The target was the PtxB3 protein from Gammaproteobacteria.

Target sequence: MTYNIWCVCGCGLGSSFALEMTAKPVLEKLGIDFSLNHTTVSEVLALKPDAIITSSSFSDAIKASASPEDAEKIITIQKFTDSNEMEEKLNKFFNHK

Starting minibinder sequence: SLRARIEARIRRYFRRVIREQKQDLQYIREAYEERRKNGKLTPEADFYLRMAMAGAKRAIRMYKEAIRKGRVIELYRKYFGPP

All structures and effects on binding described here were predicted by computation, not measured.

## Step 1: Position 13

Replacing Y with F at position 13, in the binder's first helix, was predicted to be harmful. Y13 had rested against target S57 and hydrogen-bonded to its backbone, whereas F13 only grazed target S57 and A61. Phenylalanine lacks the hydroxyl needed for that bond, which probably left the ring poorly anchored. The starting design remained the reference.

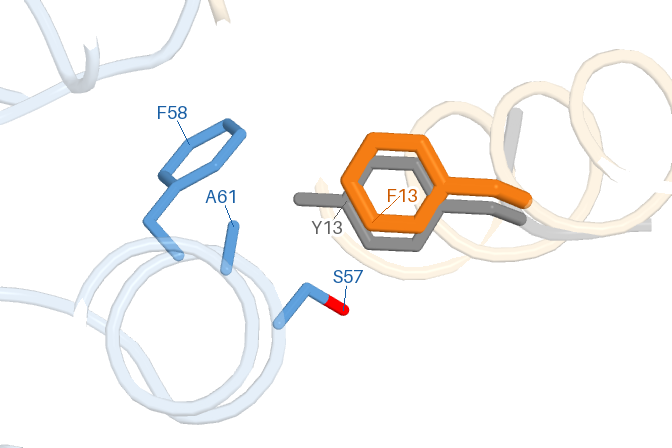
Y to F at binder position 13, with the old side chain in gray, the new one in orange, and target S57, F58 and A61 in blue. In every panel, a dashed line is a polar contact in that particular model; the text counts only contacts that most of the models share.

## Step 2: Positions 13 and 78

Together, Y to K at position 13 and K to E at position 78, in the third helix, were predicted to be very harmful. K13 hardly reached target S57, and binder R16 lost its hold on target S56, S57 and D60. New hydrogen bonds, from the backbone of E78 to target S42 and from binder Y63 to the target's G10 backbone, did not compensate. The blame could not be divided, and neither replacement was kept.

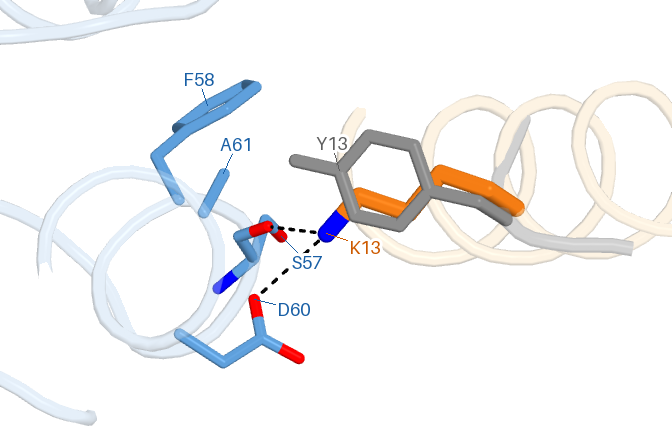
Y to K at binder position 13, with target S57, F58, D60 and A61.

## Step 3: Position 80

The prediction for F to I at position 80, in the third helix, was that it would be helpful. The phenylalanine had lain against target V41, F58 and A61. Isoleucine gave up A61, kept the other contacts, and formed a backbone-to-backbone hydrogen bond with target S42. Binder Y63 also bonded to the target's G10 backbone, and the backbone of binder K78 to target S42. A smaller hydrophobic side chain may have let the main chain settle closer. This design became the reference.

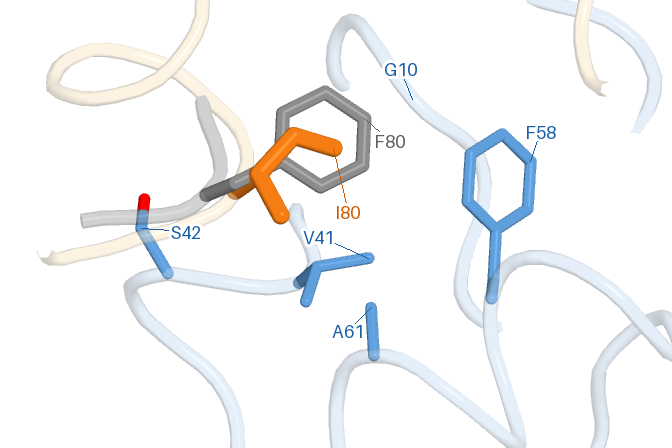
F to I at binder position 80, with target G10, V41, S42, F58 and A61.

## Step 4: Position 20

E to H at position 20, in the first helix, was predicted to be strongly harmful. The glutamate had hydrogen-bonded to target S55 and S57, including the S57 backbone. Histidine kept a bond and packing with S57 but lost the rest, while binder Y13 and R16 also loosened their contacts there. A carboxylate can accept hydrogen bonds from several directions, and the ring apparently could not substitute. E20 stayed.

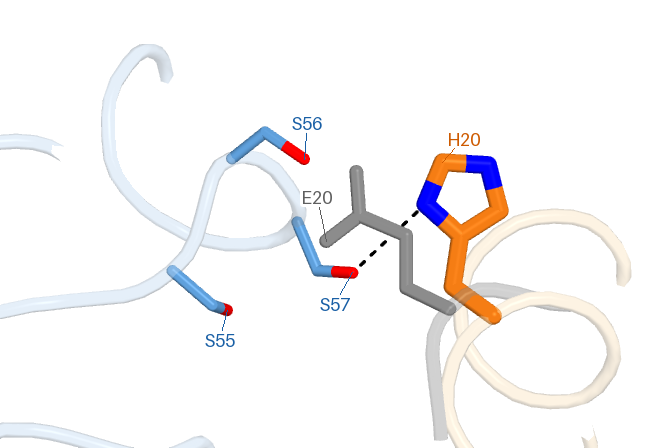
E to H at binder position 20, with target S55, S56 and S57.

## Step 5: Position 80

A change from I to T at position 80 was predicted to be very harmful. Threonine still touched target V41 but lost target F58 and the backbone bond with target S42. Although branched like isoleucine, it is shorter and more polar, and probably covered this hydrophobic patch too poorly. The reference kept I80.

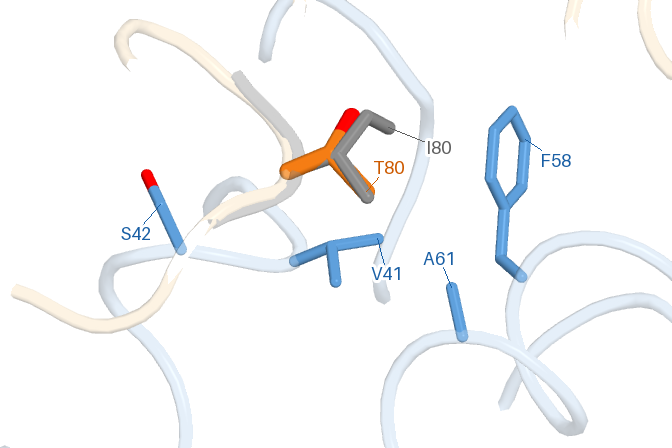
I to T at binder position 80, with target V41, S42, F58 and A61.

## Step 6: Positions 16 and 80

Combining R to E at position 16, in the first helix, with I to Y at position 80 was predicted to be severely harmful. R16 had bonded to target S56, leaned on S57 and formed a salt bridge with D60. E16, carrying the same charge as that aspartate, made no lasting contact. Y80 packed much as the original phenylalanine had, and the hydrogen bonds gained in step 3 disappeared. Either replacement could have contributed, and both were dropped.

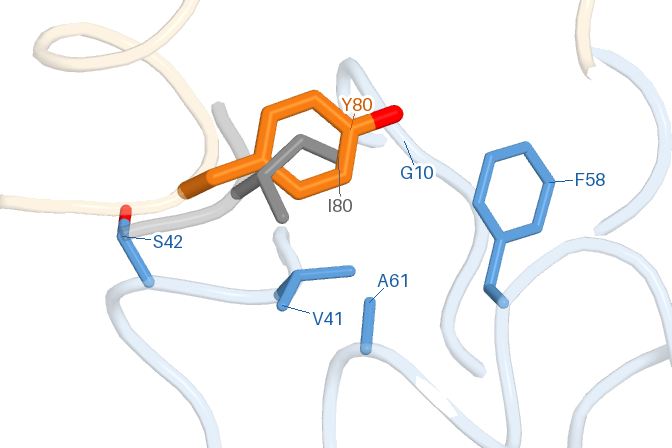
I to Y at binder position 80, with target G10, V41, S42, F58 and A61.

## Step 7: Position 52

In the second helix, A to G at position 52 was predicted to be harmless, with no real gain. The alanine methyl had sat against target F17 and A18, while glycine only brushed target G14, S15 and F17. That small contact seemed dispensable, but the reference was left unchanged.

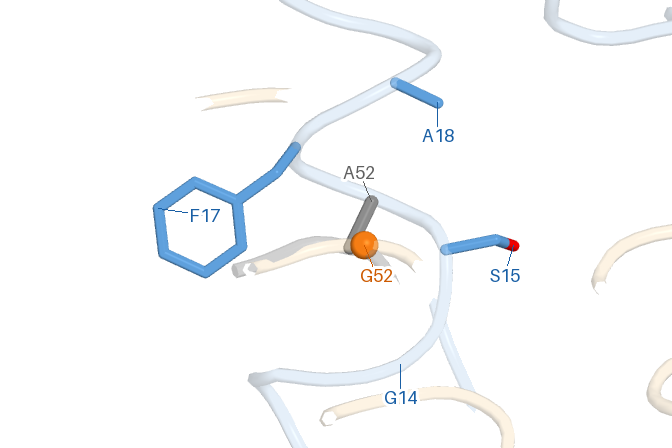
A to G at binder position 52, with target G14, S15, F17 and A18.

## Step 8: Position 79

Y to R at position 79, in the third helix, was predicted to be harmful. The tyrosine had covered target G10, C11 and T40 and made backbone bonds with target V41 and S42. Arginine retained only a backbone bond with S42, although binder A59 now touched target C11. A flat ring probably suited the exposed glycine and cysteine better than a flexible, charged chain. Y79 was retained.

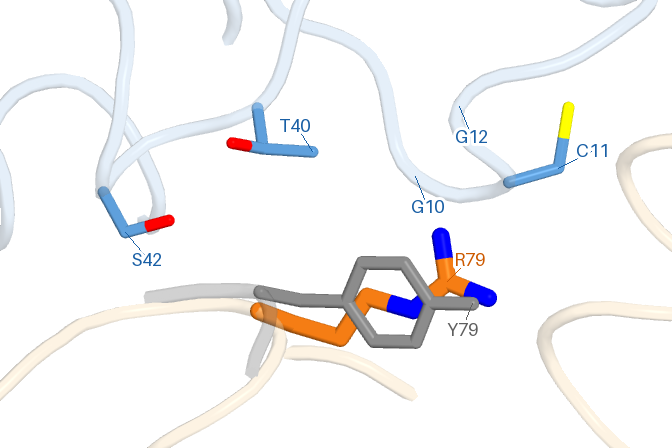
Y to R at binder position 79, with target G10, C11, G12, T40 and S42.

## Step 9: Position 13

Exchanging Y for M at position 13 was predicted to be highly harmful, and it was not carried forward. Methionine could not reproduce the tyrosine's bond to the target's S57 backbone and made no stable contact. Binder R16 also lost its bond to target S56 and its packing on S57. That wider disturbance may explain why the penalty was larger than for phenylalanine in step 1.

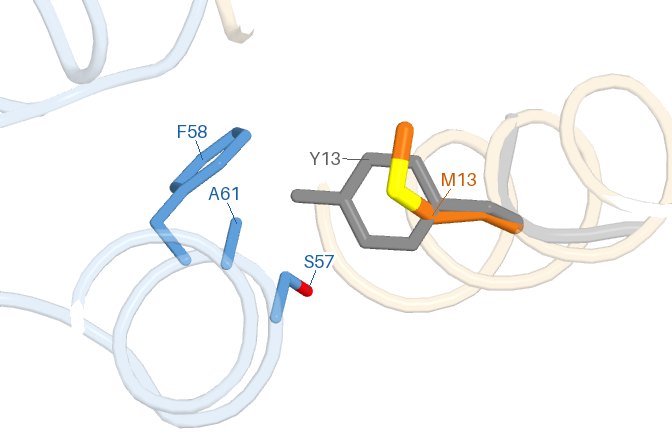
Y to M at binder position 13, with target S57, F58 and A61.

## Step 10: Position 28

I to Y at position 28, in the first helix, was predicted to be neutral. Isoleucine had touched target A18, and the larger ring also reached target S15, F80 and T81. Binder D24, however, lost its packing on target F80, so the added contact may have been more a trade than a gain. The reference kept I28.

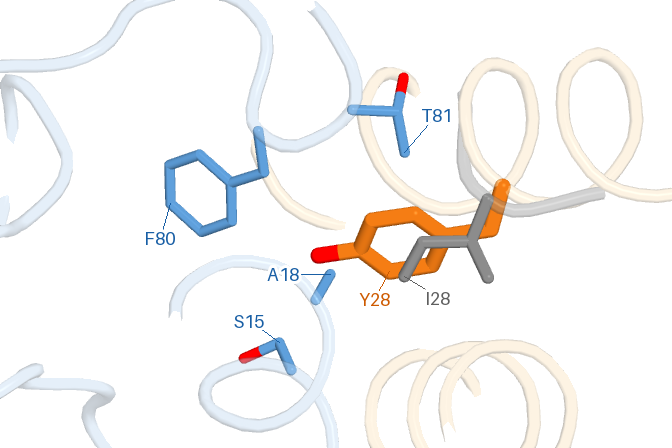
I to Y at binder position 28, with target S15, A18, F80 and T81.

## Step 11: Positions 49 and 63

Two replacements in the second helix, L to H at position 49 and Y to F at position 63, were jointly predicted to be harmful. H49 rested on target M21, as the less polar leucine had. F63 touched target C11 but, lacking a hydroxyl, lost the bond to the target's G10 backbone, and binder Y79 slipped off G10 too. The losses clustered at that loop, though neither replacement was tested alone. Both were discarded.

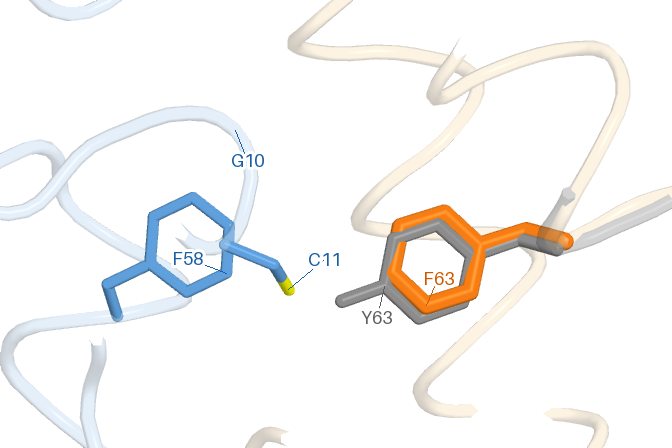
Y to F at binder position 63, with target G10, C11 and F58.

## Step 12: Positions 20 and 27

Pairing E to K at position 20 with Y to L at position 27, both in the first helix, was predicted to be very harmful. K20 lay against target S57 without any of the glutamate's hydrogen bonds, and binder Y13 and R16 again lost contacts. L27 gave up the tyrosine's packing on target K79 and scarcely met target T81. The damage resembled step 4, although position 27 may have added to it. The reference stood.

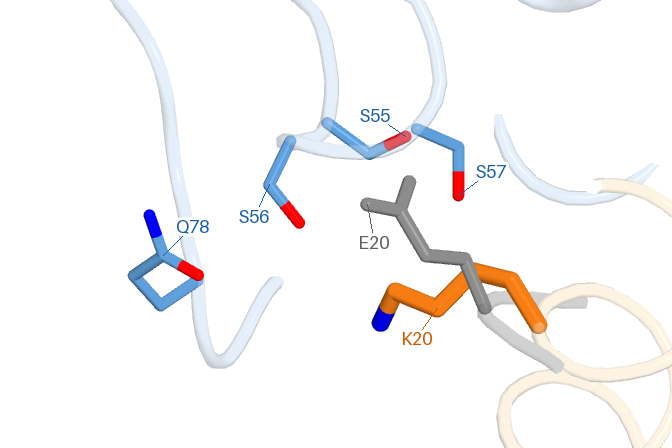
E to K at binder position 20, with target S55, S56, S57 and Q78.

## Step 13: Positions 13 and 24

Y to L at position 13, made with D to Q at position 24 in the same helix, was predicted to be helpful. D24 had packed against target S15 and F80. The longer glutamine stayed on F80 and hydrogen-bonded to the backbone of target Q78 and F80, plausibly because its amide can donate as well as accept. Binder Q21 gained a bond to target S15, while binder I80 lost its backbone bond with target S42.

L13 made no lasting target contact, yet binder R16 held its position, unlike in the lysine and methionine variants. The new contacts pointed toward Q24, but its contribution was never isolated. Both replacements entered the reference.

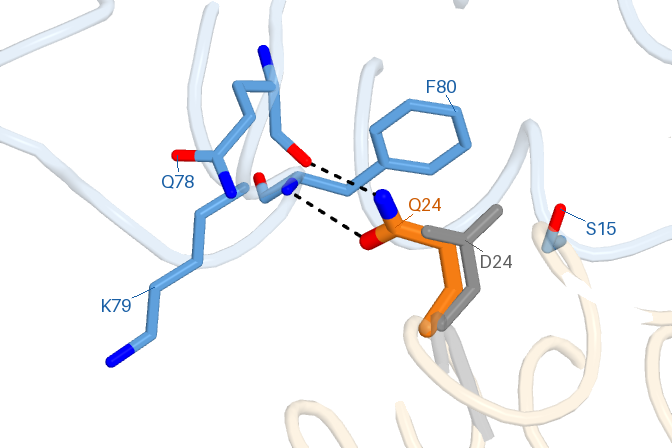
D to Q at binder position 24, with target S15, Q78, K79 and F80.

## Step 14: Position 56

For A to F at position 56, in the second helix, the predicted effect was harmful. Alanine had only skimmed target G14 and S15, whereas the ring pressed on target S15 and F80. Binder Q21 lost its bond to target S15, binder A52 left target F17, and the salt bridge from binder E44 to target K24 broke. The added bulk probably displaced its neighbours, and A56 stayed.

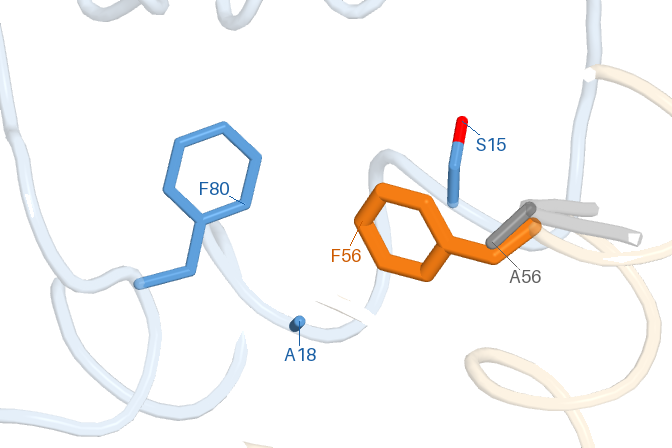
A to F at binder position 56, with target S15, A18 and F80.

## Step 15: Position 40

K to T at position 40, in a binder loop, was predicted to be harmless but no improvement. Neither residue engaged the target consistently. A distant hydrogen bond appeared between the backbone of binder Y79 and target S42, with no evident benefit. The reference did not change.

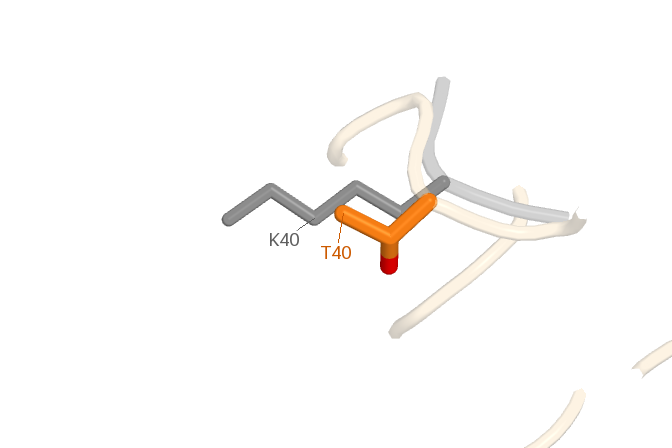
K to T at binder position 40, with no target residue near enough to be drawn.

## Step 16: Positions 20 and 52

The combination of E to V at position 20 and A to E at position 52 was predicted to be strongly harmful. V20 touched target S57 but formed no hydrogen bonds, and binder R16 and Q21 lost their bonds to target serines. E52 reached beyond the alanine's contacts and bonded to the backbone of target S15 through A18, at a helix start, where carboxylates often fit well. Any benefit was masked in this pair, which was set aside.

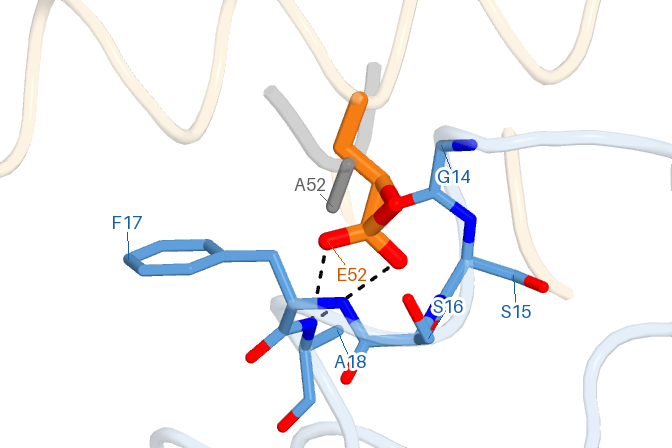
A to E at binder position 52, with target G14, S15, S16, F17 and A18.

## Step 17: Position 20

On its own, E to L at position 20 was predicted to be very harmful. Leucine packed against target S55 and F58 but could not bond to S55, S56 or S57, and binder R16 again lost its contacts with the latter two. Hydrophobic contact appeared to be a poor substitute for this polar network, so E20 remained.

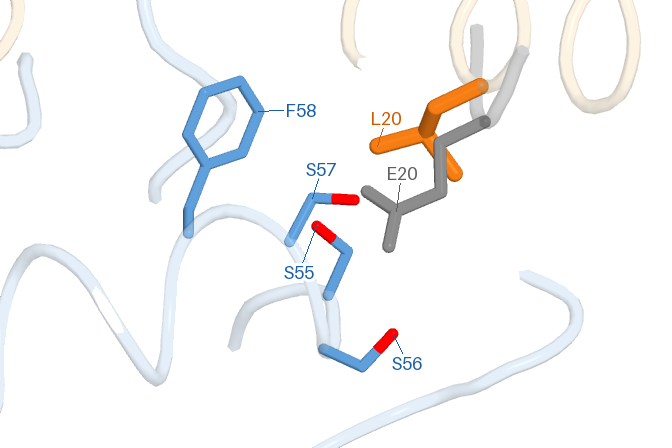
E to L at binder position 20, with target S55, S56, S57 and F58.

## What the predictions favored

The best design came from step 13 and carried Y to L at position 13, D to Q at position 24 and F to I at position 80. It was predicted to be a large improvement on the start, with a confidently modelled interface.

Final minibinder sequence: SLRARIEARIRRLFRRVIREQKQQLQYIREAYEERRKNGKLTPEADFYLRMAMAGAKRAIRMYKEAIRKGRVIELYRKYIGPP

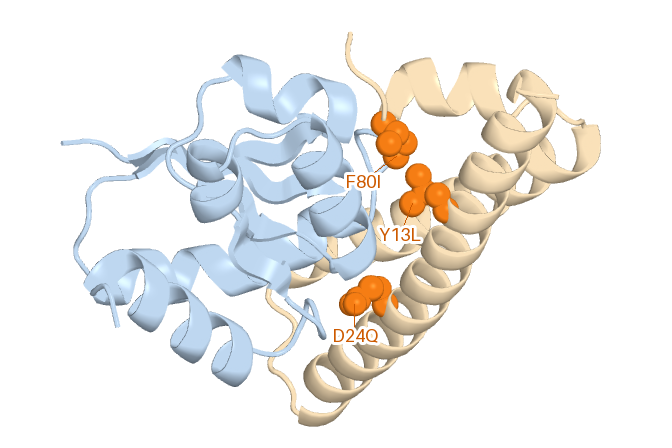
The final complex, with the target in pale blue, the binder in pale orange, and side chains that differ from the start as orange spheres.

The predictions most clearly favored glutamate at binder position 20, accepting hydrogen bonds from target S55 to S57, with R16 beside it pairing with target D60. Every variant lacking E20 fared much worse and also disturbed R16. Around the target's G10 and C11, they favored tyrosine at binder position 79 and, less certainly, at 63. Against target V41 and F58, binder position 80 did best with compact, hydrophobic isoleucine.

Glutamine at binder position 24, bonding to the backbone of the target's Q78 to T81 loop, was favored in combination with L13. Binder Y48, L49, M51 and A52 covered target F17, A18 and M21, though this patch was only lightly explored. Positions 28, 40 and 52 each tolerated a replacement.

The changes to avoid, on these predictions, were removing the carboxylate at binder position 20, putting threonine at 80, arginine at 79 or a bulky ring at 56, and exchanging Y13 for phenylalanine or methionine alone.